# An antibody Fv against an actinomycete immunity protein 40 domain

The target is an immunity protein 40 domain-containing protein from Actinomycetes, and the sequence used may represent just one domain of it.

Target sequence: MTVTDLSFLQPDLQSGARCDPNGEVSWPASQASAVIEALAGSGRLILGLDIRDYQSDGTFIEVPRWSYTGSDVQEACSIALAVLSHGDLPGEWVLVTW

The site spans a helix carrying Ile79, Ala82, Val83 and His86, a strand running from Ile61 to Ser67, and a loop containing Asp88 and Pro90. The binder is an antibody Fv.

Starting design: VH: QVQLQQSGAELVRPGTSVKISCKASGYNFLDYSMGWVKQRPGHGLEWIGDIYIFVNYKNYNEKFKGKATLTADTSSSTAYMQLSSLTSEDSAVYFCATTKKGKAYWGQGTTLTVSS VL: DIQMTQSSSSFSVSLGDRTTITCKASEDVYNYLAWFQQKPGNAPRLLISGGNNLATGVPSRFSGSGSGKDYTLSITSLQTEDVATYYCQQNYLLPYTFGGGTKLEIK

Co-folded model of the target and the binder:
């Protein structure tokens, strides 16, 4: 089991996180914009956004949406926010990778 | 009221380029992506790609990389698709379209005829 | 690429009847599926998003269902304005792809 350090986030973003055993972290869609901004504000490079549809048996359906191949923290943030806001995204959870 | 108004029909020769415009009104142009779709009789509908306007981020169907170039002019609220090195296979009706929150808006279509 | 197959190219259906149009994906698309209506000379019109979510302004006689690879558009109490071609589209994975279309006609 891998534990991802979330101590740089405000407490509500820490408590809203769903931490998977492999160290991946998802947030409710309503918190995803704030997480993206906090990551970029701390100098962290966002590498991707996916939708996760968690099932009752503990598995999930992964819906790939976006990955970033550049190295610009602010560019990644701007594109991530645009991707998040434009879709009709039926999933309730957003996986954020950095 | 949301409207996507496309440029008029084009009749062009093979090997040339054409630029199709899609002027948006009635909504905040920067808040939406703009998609492009090709329709030929007998070939159905094909997704060409989309552009996220305010960040200028683009996705292309691999079949159209090198054929189509998506751009936008935020000052005129107009999206563009340029098609290059035209052949008869590019003769089609082309649509721009945008979606948000269970609504979809489509342009009226632009007919392109590539004829020698 | 995910291939979308609409096995019937056309139907003739009586006014007032119920009909269904089917769409099969080559891979699971997890309800990332839309249905469009297109009349001759017009742009496509969104009917259903997310497999079963009725788009704004679309009559409730339209509905979508399905899961995995198999999806269905249902039209109850068929009306004359429903004469059109219907397309499914998956938006699970790029490139997004459409079915070949099903033309609906009145007997």
């Amino acid at each position: 089991m891998t534990v991802t350090d979330l101590s740089f986030l405000q407490p509500d973003l820490q408590s809203g996180a769903r931490c998977d055993p492999n160290g991946e972290v998802s947030w409710p869609a309503s918190q995803a914009s704030a997480v993206i901004e906090a990551l970029a504000g701390s100098g962290r490079l966002i590498l991707g956004l996916d939708i996760r549809d968690y099932q009752s048996d503990g598995t999930f359906i992964e819906v790939p949406r976006w990955s970033y191949t550049g190295s610009d923290v602010q560019e990644a943030c701007s594109i991530a926010l645009a991707v998040l806001s434009h879709g009709d995204l039926p999933g309730e959870w957003v996986l954020v990778t950095w | 009221q949301v409207q996507l108004q496309q440029s008029g029909a084009e009749l062009v020769r093979p090997g040339t380029s054409v630029k199709i415009s899609c002027k948006a009104s009635g909504y905040n142009f920067l808040d939406y992506s703009m998609g492009w779709v090709k329709q030929r009789p007998g070939h159905g509908l094909e997704w060409i790609g989309d552009i996220y306007i305010f960040v200028n981020y683009k996705n292309y169907n691999e079949k159209f990389k090198g054929k189509a170039t998506l751009t936008a002019d935020t000052s005129s609220s107009t999206a563009y698709m340029q098609l290059s090195s035209l052949t008869s296979e590019d003769s089609a009706v082309y649509f721009c379209a945008t979606t948000k929150k269970g609504k979809a808006y489509w342009g009226q279509g632009t007919t392109l005829t590539v004829s020698s | 690429d995910i291939q979308m197959t609409q096995s019937s190219s056309s139907f003739s259906v009586s006014l007032g009847d119920r009909t269904t149009i089917t769409c099969k994906a080559s891979e699971d698309v997890y309800n990332y599926l839309a249905w469009f209506q297109q009349k001759p000379g017009n742009a496509p019109r969104l009917l259903i998003s997310g497999g079963n979510n009725l788009a704004t302004g679309v009559p409730s006689r339209f509905s979508g269902s399905g899961s995995g690879k198999d999806y269905t558009l249902s039209i109850t109490s068929l009306q004359t304005e429903d004469v059109a071609t219907y397309y499914c589209q998956q938006n699970y994975l790029l490139p997004y792809t459409f079915g070949g279309g099903t033309k609906l006609e009145i007997k």

Heavy- and light-chain residues carry the prefixes H: and L:, target residues carry none, and numbering is sequential along each chain. All structures and binding effects here are computed predictions, not measurements.

At the start, heavy-chain CDR2 covers the helix while light-chain CDR1 and CDR3 follow the strand. Each mutant is built on the running best and compared with it.

## Mutant 1

H:Asp31Tyr/H:Ser33His/H:Gly102His/L:Asn91Tyr scores far below the starting design. It cannot be placed reliably on the target. Originally the backbones of H:Asp31 and L:Asn91 hydrogen-bond to His86 and Arg65, while H:Ser33 and H:Gly102 graze His86 and Asp88. Every swap adds a ring, so crowding is plausible, though no single site can be blamed.

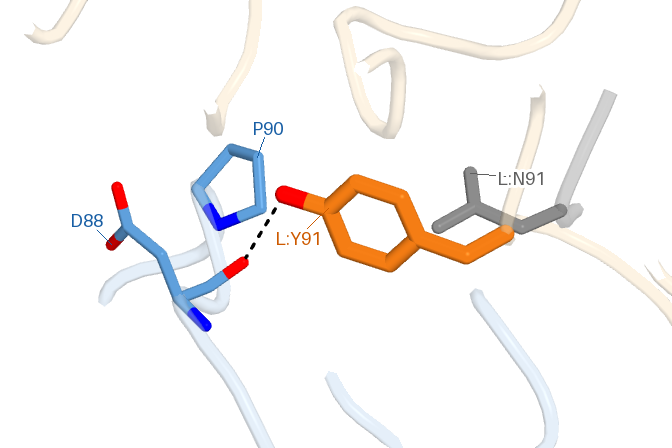
L:Asn91Tyr near Asp88 and Pro90, with the old side chain gray, the new one orange and target residues blue. Here and below, any dashes link polar atoms that lie close in one sampled model; a bond that most other predictions lack is treated as absent in the text.

## Mutant 2

H:Tyr32Leu/H:Gly102Leu/L:Tyr32Asp/L:Ser49Thr is predicted to be strongly deleterious. Its binding mode is uncertain. Of the replaced residues, only L:Tyr32 has substantial contacts, lying against Val63, Arg65 and Pro90. A short, charged aspartate would cover that largely nonpolar patch poorly, although the other swaps may contribute.

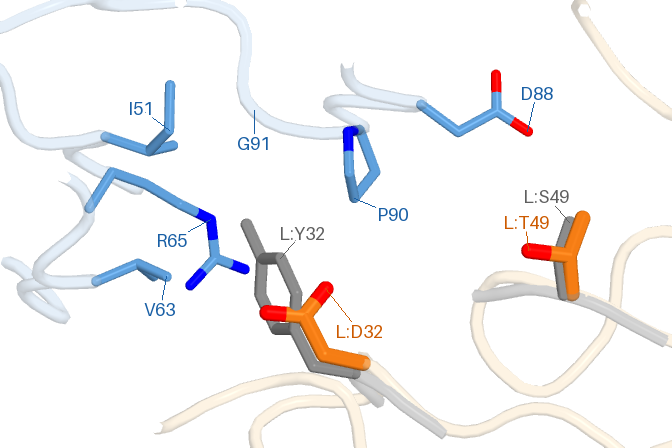
L:Tyr32Asp and L:Ser49Thr, overlaid on the earlier pose near Val63, Arg65, Asp88 and Pro90.

## Mutant 3

By the score, L:Tyr30Phe/L:Leu93Tyr is far inferior to the starting design. No dependable pose emerges. L:Tyr30, which rests on Ile61, loses only its hydroxyl, while L:Leu93, against Pro64, becomes a larger aromatic. The old contacts do not explain so large an effect.

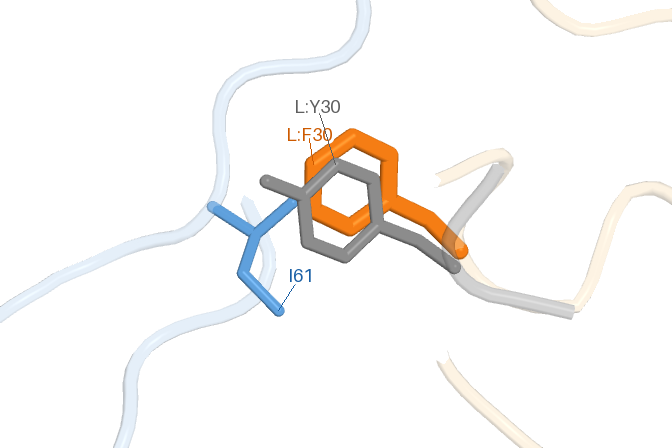
L:Tyr30Phe beside Ile61, overlaid on the earlier pose.

## Mutant 4

H:Tyr57Leu/L:Ser49Arg falls far below the running best in score. The model no longer settles on an arrangement. H:Tyr57 lies against Trp66 and Ile79, and leucine keeps the hydrophobicity without the broad, flat ring. That loss may matter, but so may the long cation introduced at L:Ser49, a framework position with no consistent target contact.

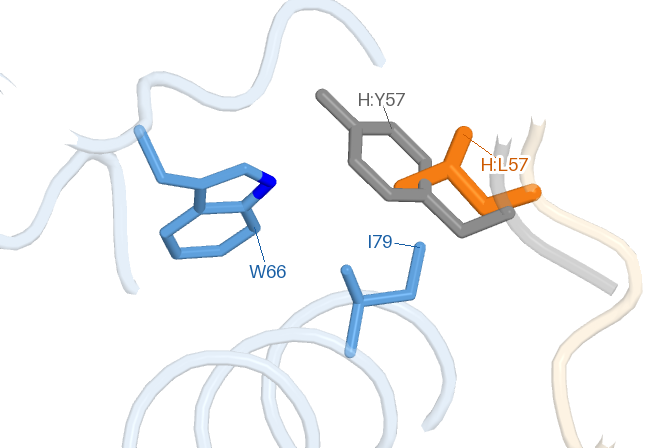
H:Tyr57Leu near Trp66 and Ile79, overlaid on the earlier pose.

## Mutant 5

For H:Asp31Arg/H:Ser33Pro/H:Gly102Arg/L:Leu93Phe, the predicted effect is highly deleterious. The pose is unresolved. Two arginines and a rigid proline replace small residues bordering His86 and Asp88, and a ring replaces the leucine on Pro64. The acidic Asp88 might seem to invite arginine, but any such attraction does not rescue this combination.

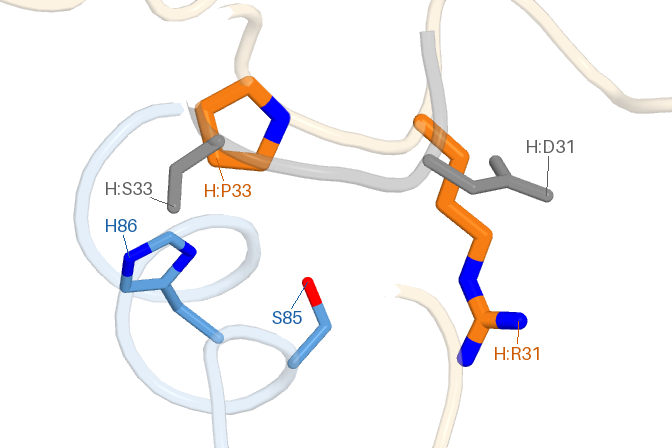
H:Asp31Arg and H:Ser33Pro near Ser85 and His86.

## Mutant 6

H:Phe54Ser/H:Lys100Gly scores far above the starting design. H:Phe54 has no steady contact, whereas serine lightly meets Ala82. H:Lys100 skims Ser85, whereas glycine skims Asp88, and the neighboring H:Lys101 backbone now hydrogen-bonds to Asp88. Shedding unproductive bulk may let the loops settle more comfortably, though the swaps cannot be credited separately. Both are carried forward in the new running best.

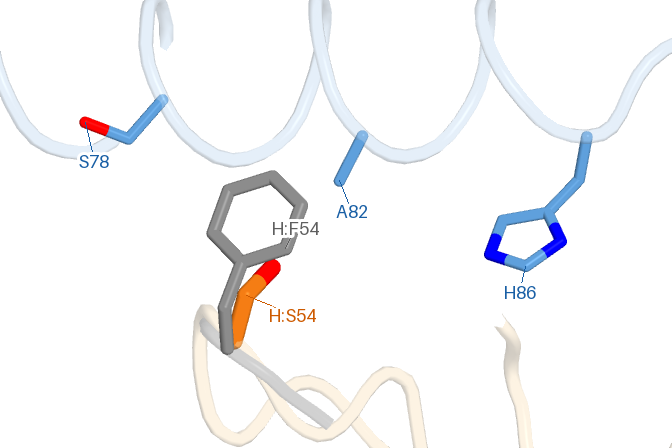
H:Phe54Ser near Ser78, Ala82 and His86.

## Mutant 7

H:Ser33His/H:Tyr57Trp/H:Lys101Arg/L:Tyr30Met is much inferior by the score. Histidine makes fuller contact with His86, tryptophan still covers Trp66 and Ile79, and methionine still reaches Ile61. However, H:101 trades its backbone hydrogen bond to Asp88 for a bond to the Ser85 backbone, and the unchanged L:Tyr92 loses contact with Pro64. Local gains from larger side chains may come at the expense of fit elsewhere.

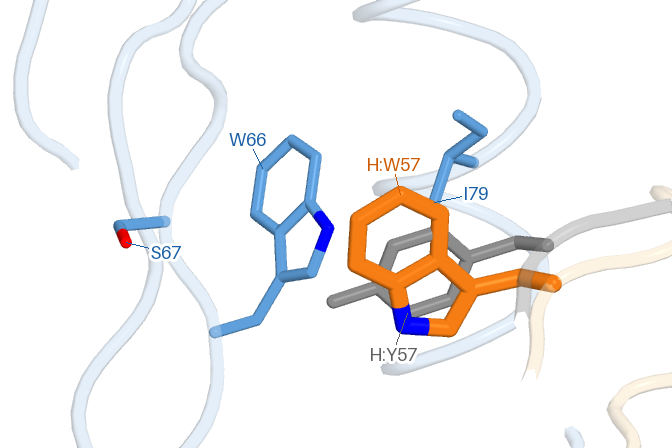
H:Tyr57Trp beside Trp66, Ser67 and Ile79.

## Mutant 8

H:Tyr52Gly/H:Val55Met/L:Tyr30Leu/L:Tyr32Phe scores well short of the running best, a large drop. Its placement is unreliable. Glycine removes the ring covering Ala82, Val83 and His86, and methionine lengthens the compact valine against Ser78, Ile79 and Ala82. The light-chain residues on Ile61 and Val63 change too. Uncovering the helix is a likely cost, but it is not isolated.

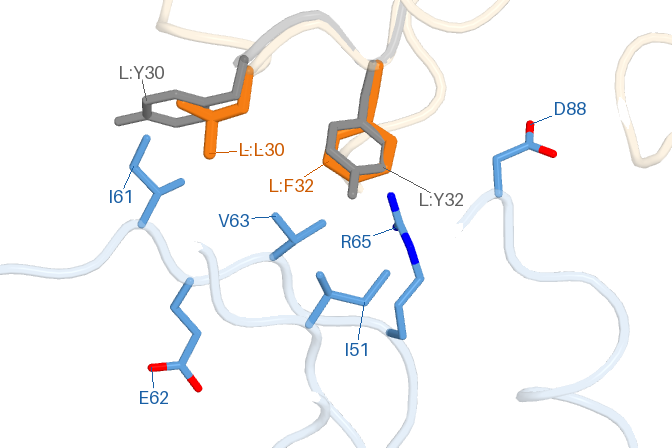
L:Tyr32Phe and L:Tyr30Leu, overlaid on the earlier pose near Ile61, Val63 and Arg65.

## Mutant 9

H:Lys101His/L:Tyr30Ile/L:Asn91Gln/L:Tyr92Trp is predicted to be severely deleterious. No trustworthy complex results. In the running best, L:Tyr92 lies along Val63 and Pro64, hydrogen-bonds to the Glu62 backbone and binds Arg65 through its own backbone. Tryptophan, wider and lacking the hydroxyl, may not reproduce that fit. The other swaps also alter residues touching Asp88, Ile61 and Arg65.

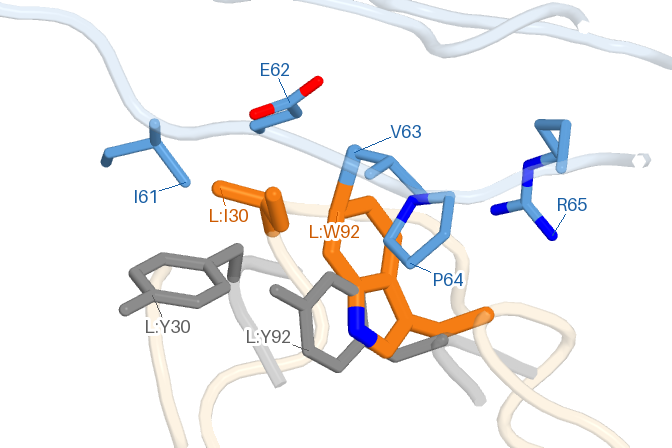
L:Tyr92Trp and L:Tyr30Ile along Ile61 to Arg65.

## Mutant 10

The score puts H:Thr99Ala/H:Gly100Phe/L:Tyr32Glu/L:Leu93Phe far below the running best. The docking is again uncertain. H:Thr99 and H:Gly100 only brush His86 and Asp88, but phenylalanine restores bulk at the glycine. Glutamate puts a charge where tyrosine meets Val63, and another ring replaces the leucine on Pro64. Crowding and poorer nonpolar contact are both possible causes.

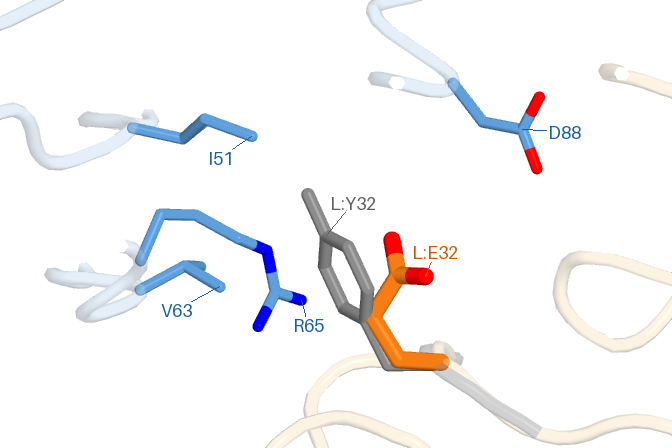
L:Tyr32Glu, overlaid on the earlier pose near Ile51, Val63, Arg65 and Asp88.

## Mutant 11

H:Ser33Ala/L:Asn91Asp/L:Leu93Lys/L:Tyr96Trp is predicted to be beneficial. Alanine and tryptophan keep their predecessors' light contacts with His86 and Arg65. Lysine lies against Pro64 as leucine did, presumably through its methylene groups. L:Asp91 retains the backbone bond to Arg65 and may complement its charge, although it also sits near the like-charged Asp88.

These contacts change too little to explain the gain clearly. Elsewhere, this design shows hydrogen bonds from H:Ser54 and the H:Leu30 backbone to His86, from H:Tyr57 to Trp66, and from the H:Gly100 backbone to Asp88. It becomes the running best, with all four swaps retained.

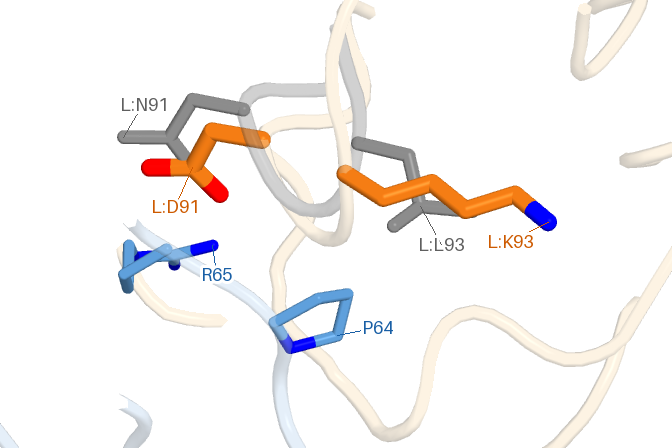
L:Asn91Asp and L:Leu93Lys beside Pro64 and Arg65.

## Mutant 12

H:Leu30Tyr/H:Val55Tyr/H:Tyr57Phe/L:Tyr30Val scores far below the new running best. Its orientation on the target is unclear. A tyrosine may be too large for the place H:Val55 occupies against the helix, and phenylalanine lacks the hydroxyl that probably links H:Tyr57 to Trp66. The residues meeting His86 and Ile61 change as well, so the cause remains open.

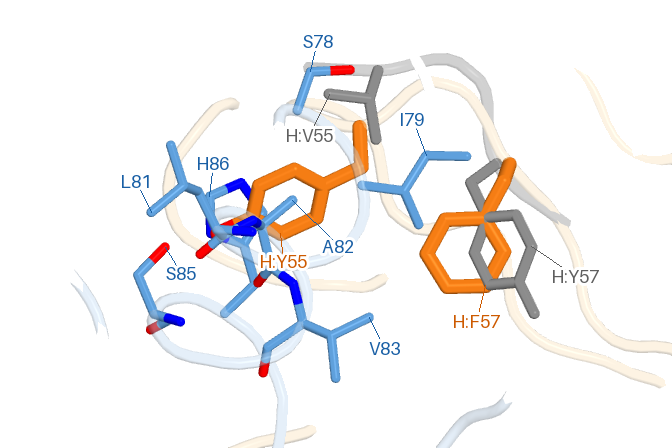
H:Val55Tyr and H:Tyr57Phe, overlaid on the earlier pose near Ser78, Ile79, Ala82 and Val83.

## Mutant 13

H:Tyr57Gln/H:Thr99Ile is markedly inferior by the score. The model finds no convincing binding mode. Glutamine can hydrogen-bond but offers no aromatic face to Trp66 and Ile79, while isoleucine enlarges a residue at the edge of His86. Mutants with leucine, tryptophan and phenylalanine at H:57 also fare badly, suggesting that tyrosine's shape and hydroxyl both matter, although each carries other swaps.

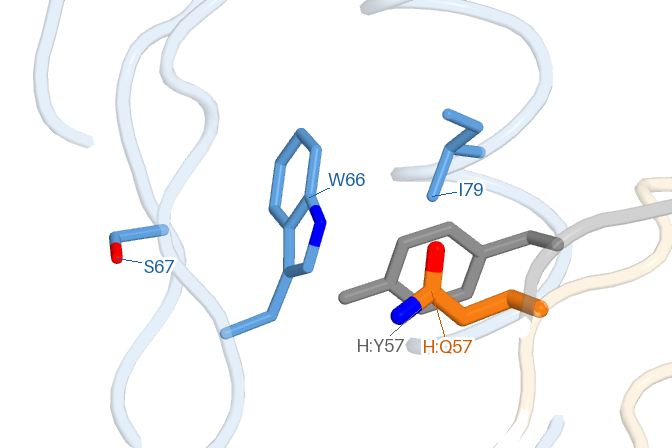
H:Tyr57Gln near Trp66, Ser67 and Ile79.

## Mutant 14

A strongly deleterious effect is predicted for H:Tyr52Thr/H:Gly100Tyr/L:Tyr32Gln/L:Lys93Val. The complex is poorly defined. Smaller polar residues replace the rings covering the end of the helix and the Val63–Pro90 patch, and valine shortens the side chain on Pro64. Tyrosine at H:100 might also obstruct the backbone's approach to Asp88.

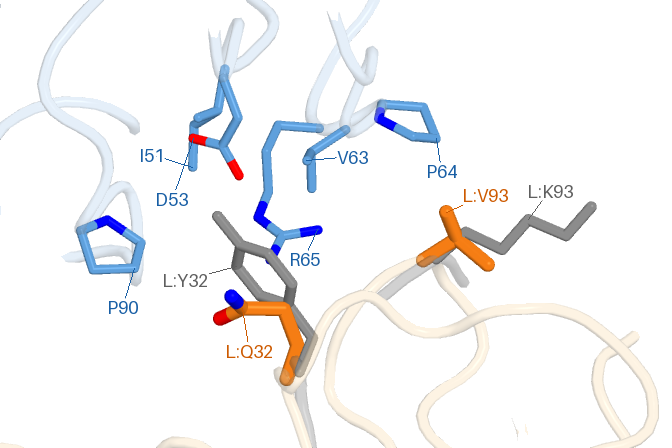
L:Tyr32Gln and L:Lys93Val, overlaid on the earlier pose near Val63, Pro64, Arg65 and Pro90.

## Mutant 15

H:Leu30Tyr/H:Tyr32Arg/H:Ser54Glu/L:Asp91Tyr scores below the running best. The hydrogen bonds from H:30 and H:54 to His86 fade to glancing contacts, and H:32 stays peripheral. L:Tyr91 keeps the backbone bond to Arg65 and removes the like-charge pairing with Asp88, yet the design still loses ground. The weakened bonding around His86 is a reasonable explanation.

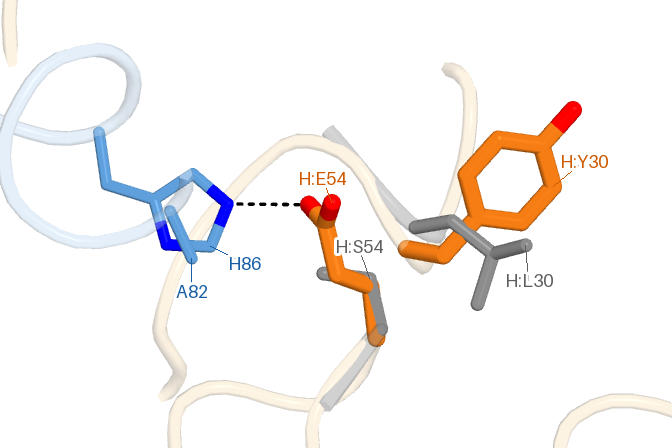
H:Ser54Glu and H:Leu30Tyr near Ala82 and His86.

## Mutant 16

By the score, H:Ala33Pro/L:Tyr32His/L:Asp91Leu/L:Trp96Ile is greatly inferior. It yields no credible pose. Histidine offers Val63 and Pro90 a smaller, more polar ring, while leucine and isoleucine put aliphatic groups beside the charged Arg65. Proline may also distort the loop next to His86. These effects cannot be separated.

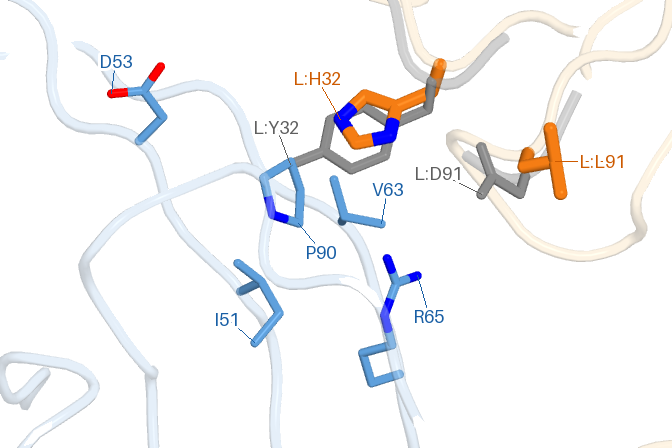
L:Tyr32His and L:Asp91Leu near Val63, Arg65 and Pro90.

## Mutant 17

H:Gly100Ala/L:Asp91Ser is predicted to be deleterious. Serine preserves the backbone bond to Arg65 and removes the charge near Asp88, but H:Ala100 loses glycine's bond to Asp88 and has no stable target contact. Even a methyl group may hinder this close approach, consistent with the poorer designs bearing lysine, phenylalanine or tyrosine here. Losing the L:91 carboxylate could also contribute.

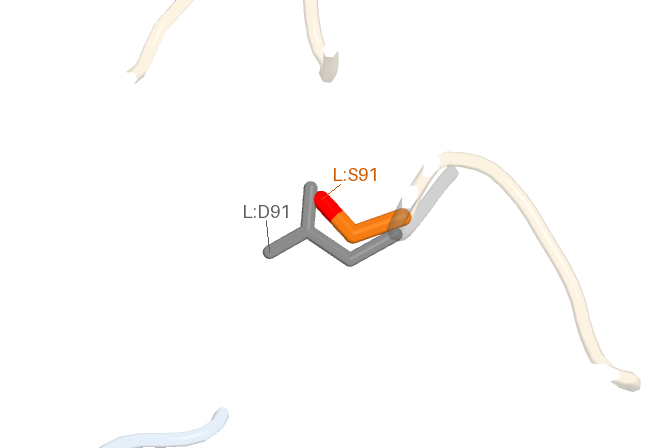
L:Asp91Ser, with no target residue close enough to be drawn.

## Mutant 18

H:Tyr52Gln/L:Asp91Asn scores far below the running best. Its position on the target is uncertain. Asparagine at L:91 supports the Arg65 backbone bond in earlier designs, so suspicion falls mainly on H:52. Glutamine, like glycine and threonine, probably cannot replace a ring spread across Ala82, Val83, His86 and Gly87.

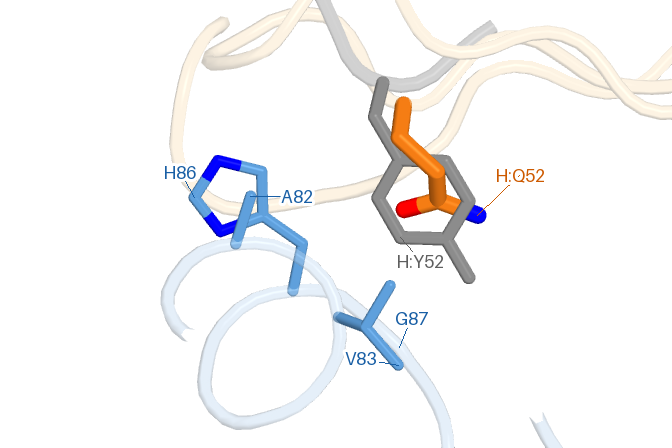
H:Tyr52Gln, overlaid on the earlier pose near Ala82, Val83, His86 and Gly87.

## The final design

The overall best is mutant 11, which combines H:Ser33Ala/H:Phe54Ser/H:Lys100Gly with L:Asn91Asp/L:Leu93Lys/L:Tyr96Trp. It scores far above the starting design, and its interface is predicted with confidence.

Final design: VH: QVQLQQSGAELVRPGTSVKISCKASGYNFLDYAMGWVKQRPGHGLEWIGDIYISVNYKNYNEKFKGKATLTADTSSSTAYMQLSSLTSEDSAVYFCATTGKGKAYWGQGTTLTVSS VL: DIQMTQSSSSFSVSLGDRTTITCKASEDVYNYLAWFQQKPGNAPRLLISGGNNLATGVPSRFSGSGSGKDYTLSITSLQTEDVATYYCQQDYKLPWTFGGGTKLEIK

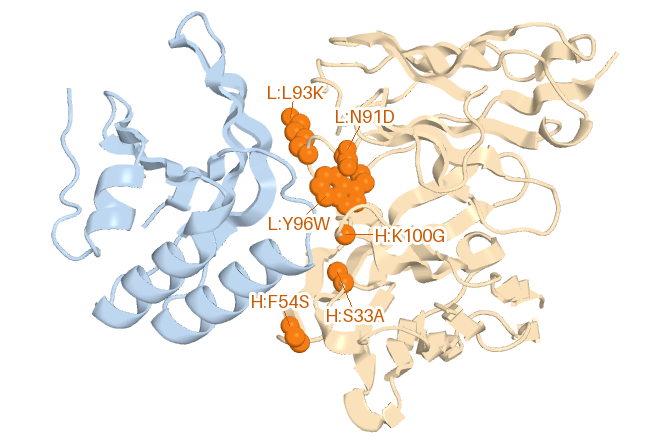
The final complex, with the target pale blue, the binder pale orange and side chains that differ from the start as orange spheres.

## What the target wants

Because every mutant combines swaps, preferences at individual positions are inferences. On the helix side, the predictions favor tyrosine at H:52 over Ala82 to Gly87, a compact valine at H:55, and tyrosine at H:57 to cover Ile79 and bond with Trp66. His86 is best served by a small polar residue at H:54 and the backbones of H:30 and H:31. Glycine at H:100 appears to let the backbone reach Asp88, with H:Lys101 resting against Ser85.

Along the strand, the predictions favor tyrosines at L:30, L:32 and L:92, covering Ile61, Val63, Pro64 and Pro90. The backbones of L:91 and L:92 hold Arg65. Several side chains preserve that bond at L:91, with aspartate present in the best design, and Pro64 accepts leucine or lysine at L:93.

The predictions disfavor replacing the contact tyrosines, even with similar residues, and adding bulk at H:33, H:54, H:55, H:100 or H:102. The favored binder lays flat aromatic rings on the nonpolar patches and keeps its side chains small where it approaches His86 and Asp88.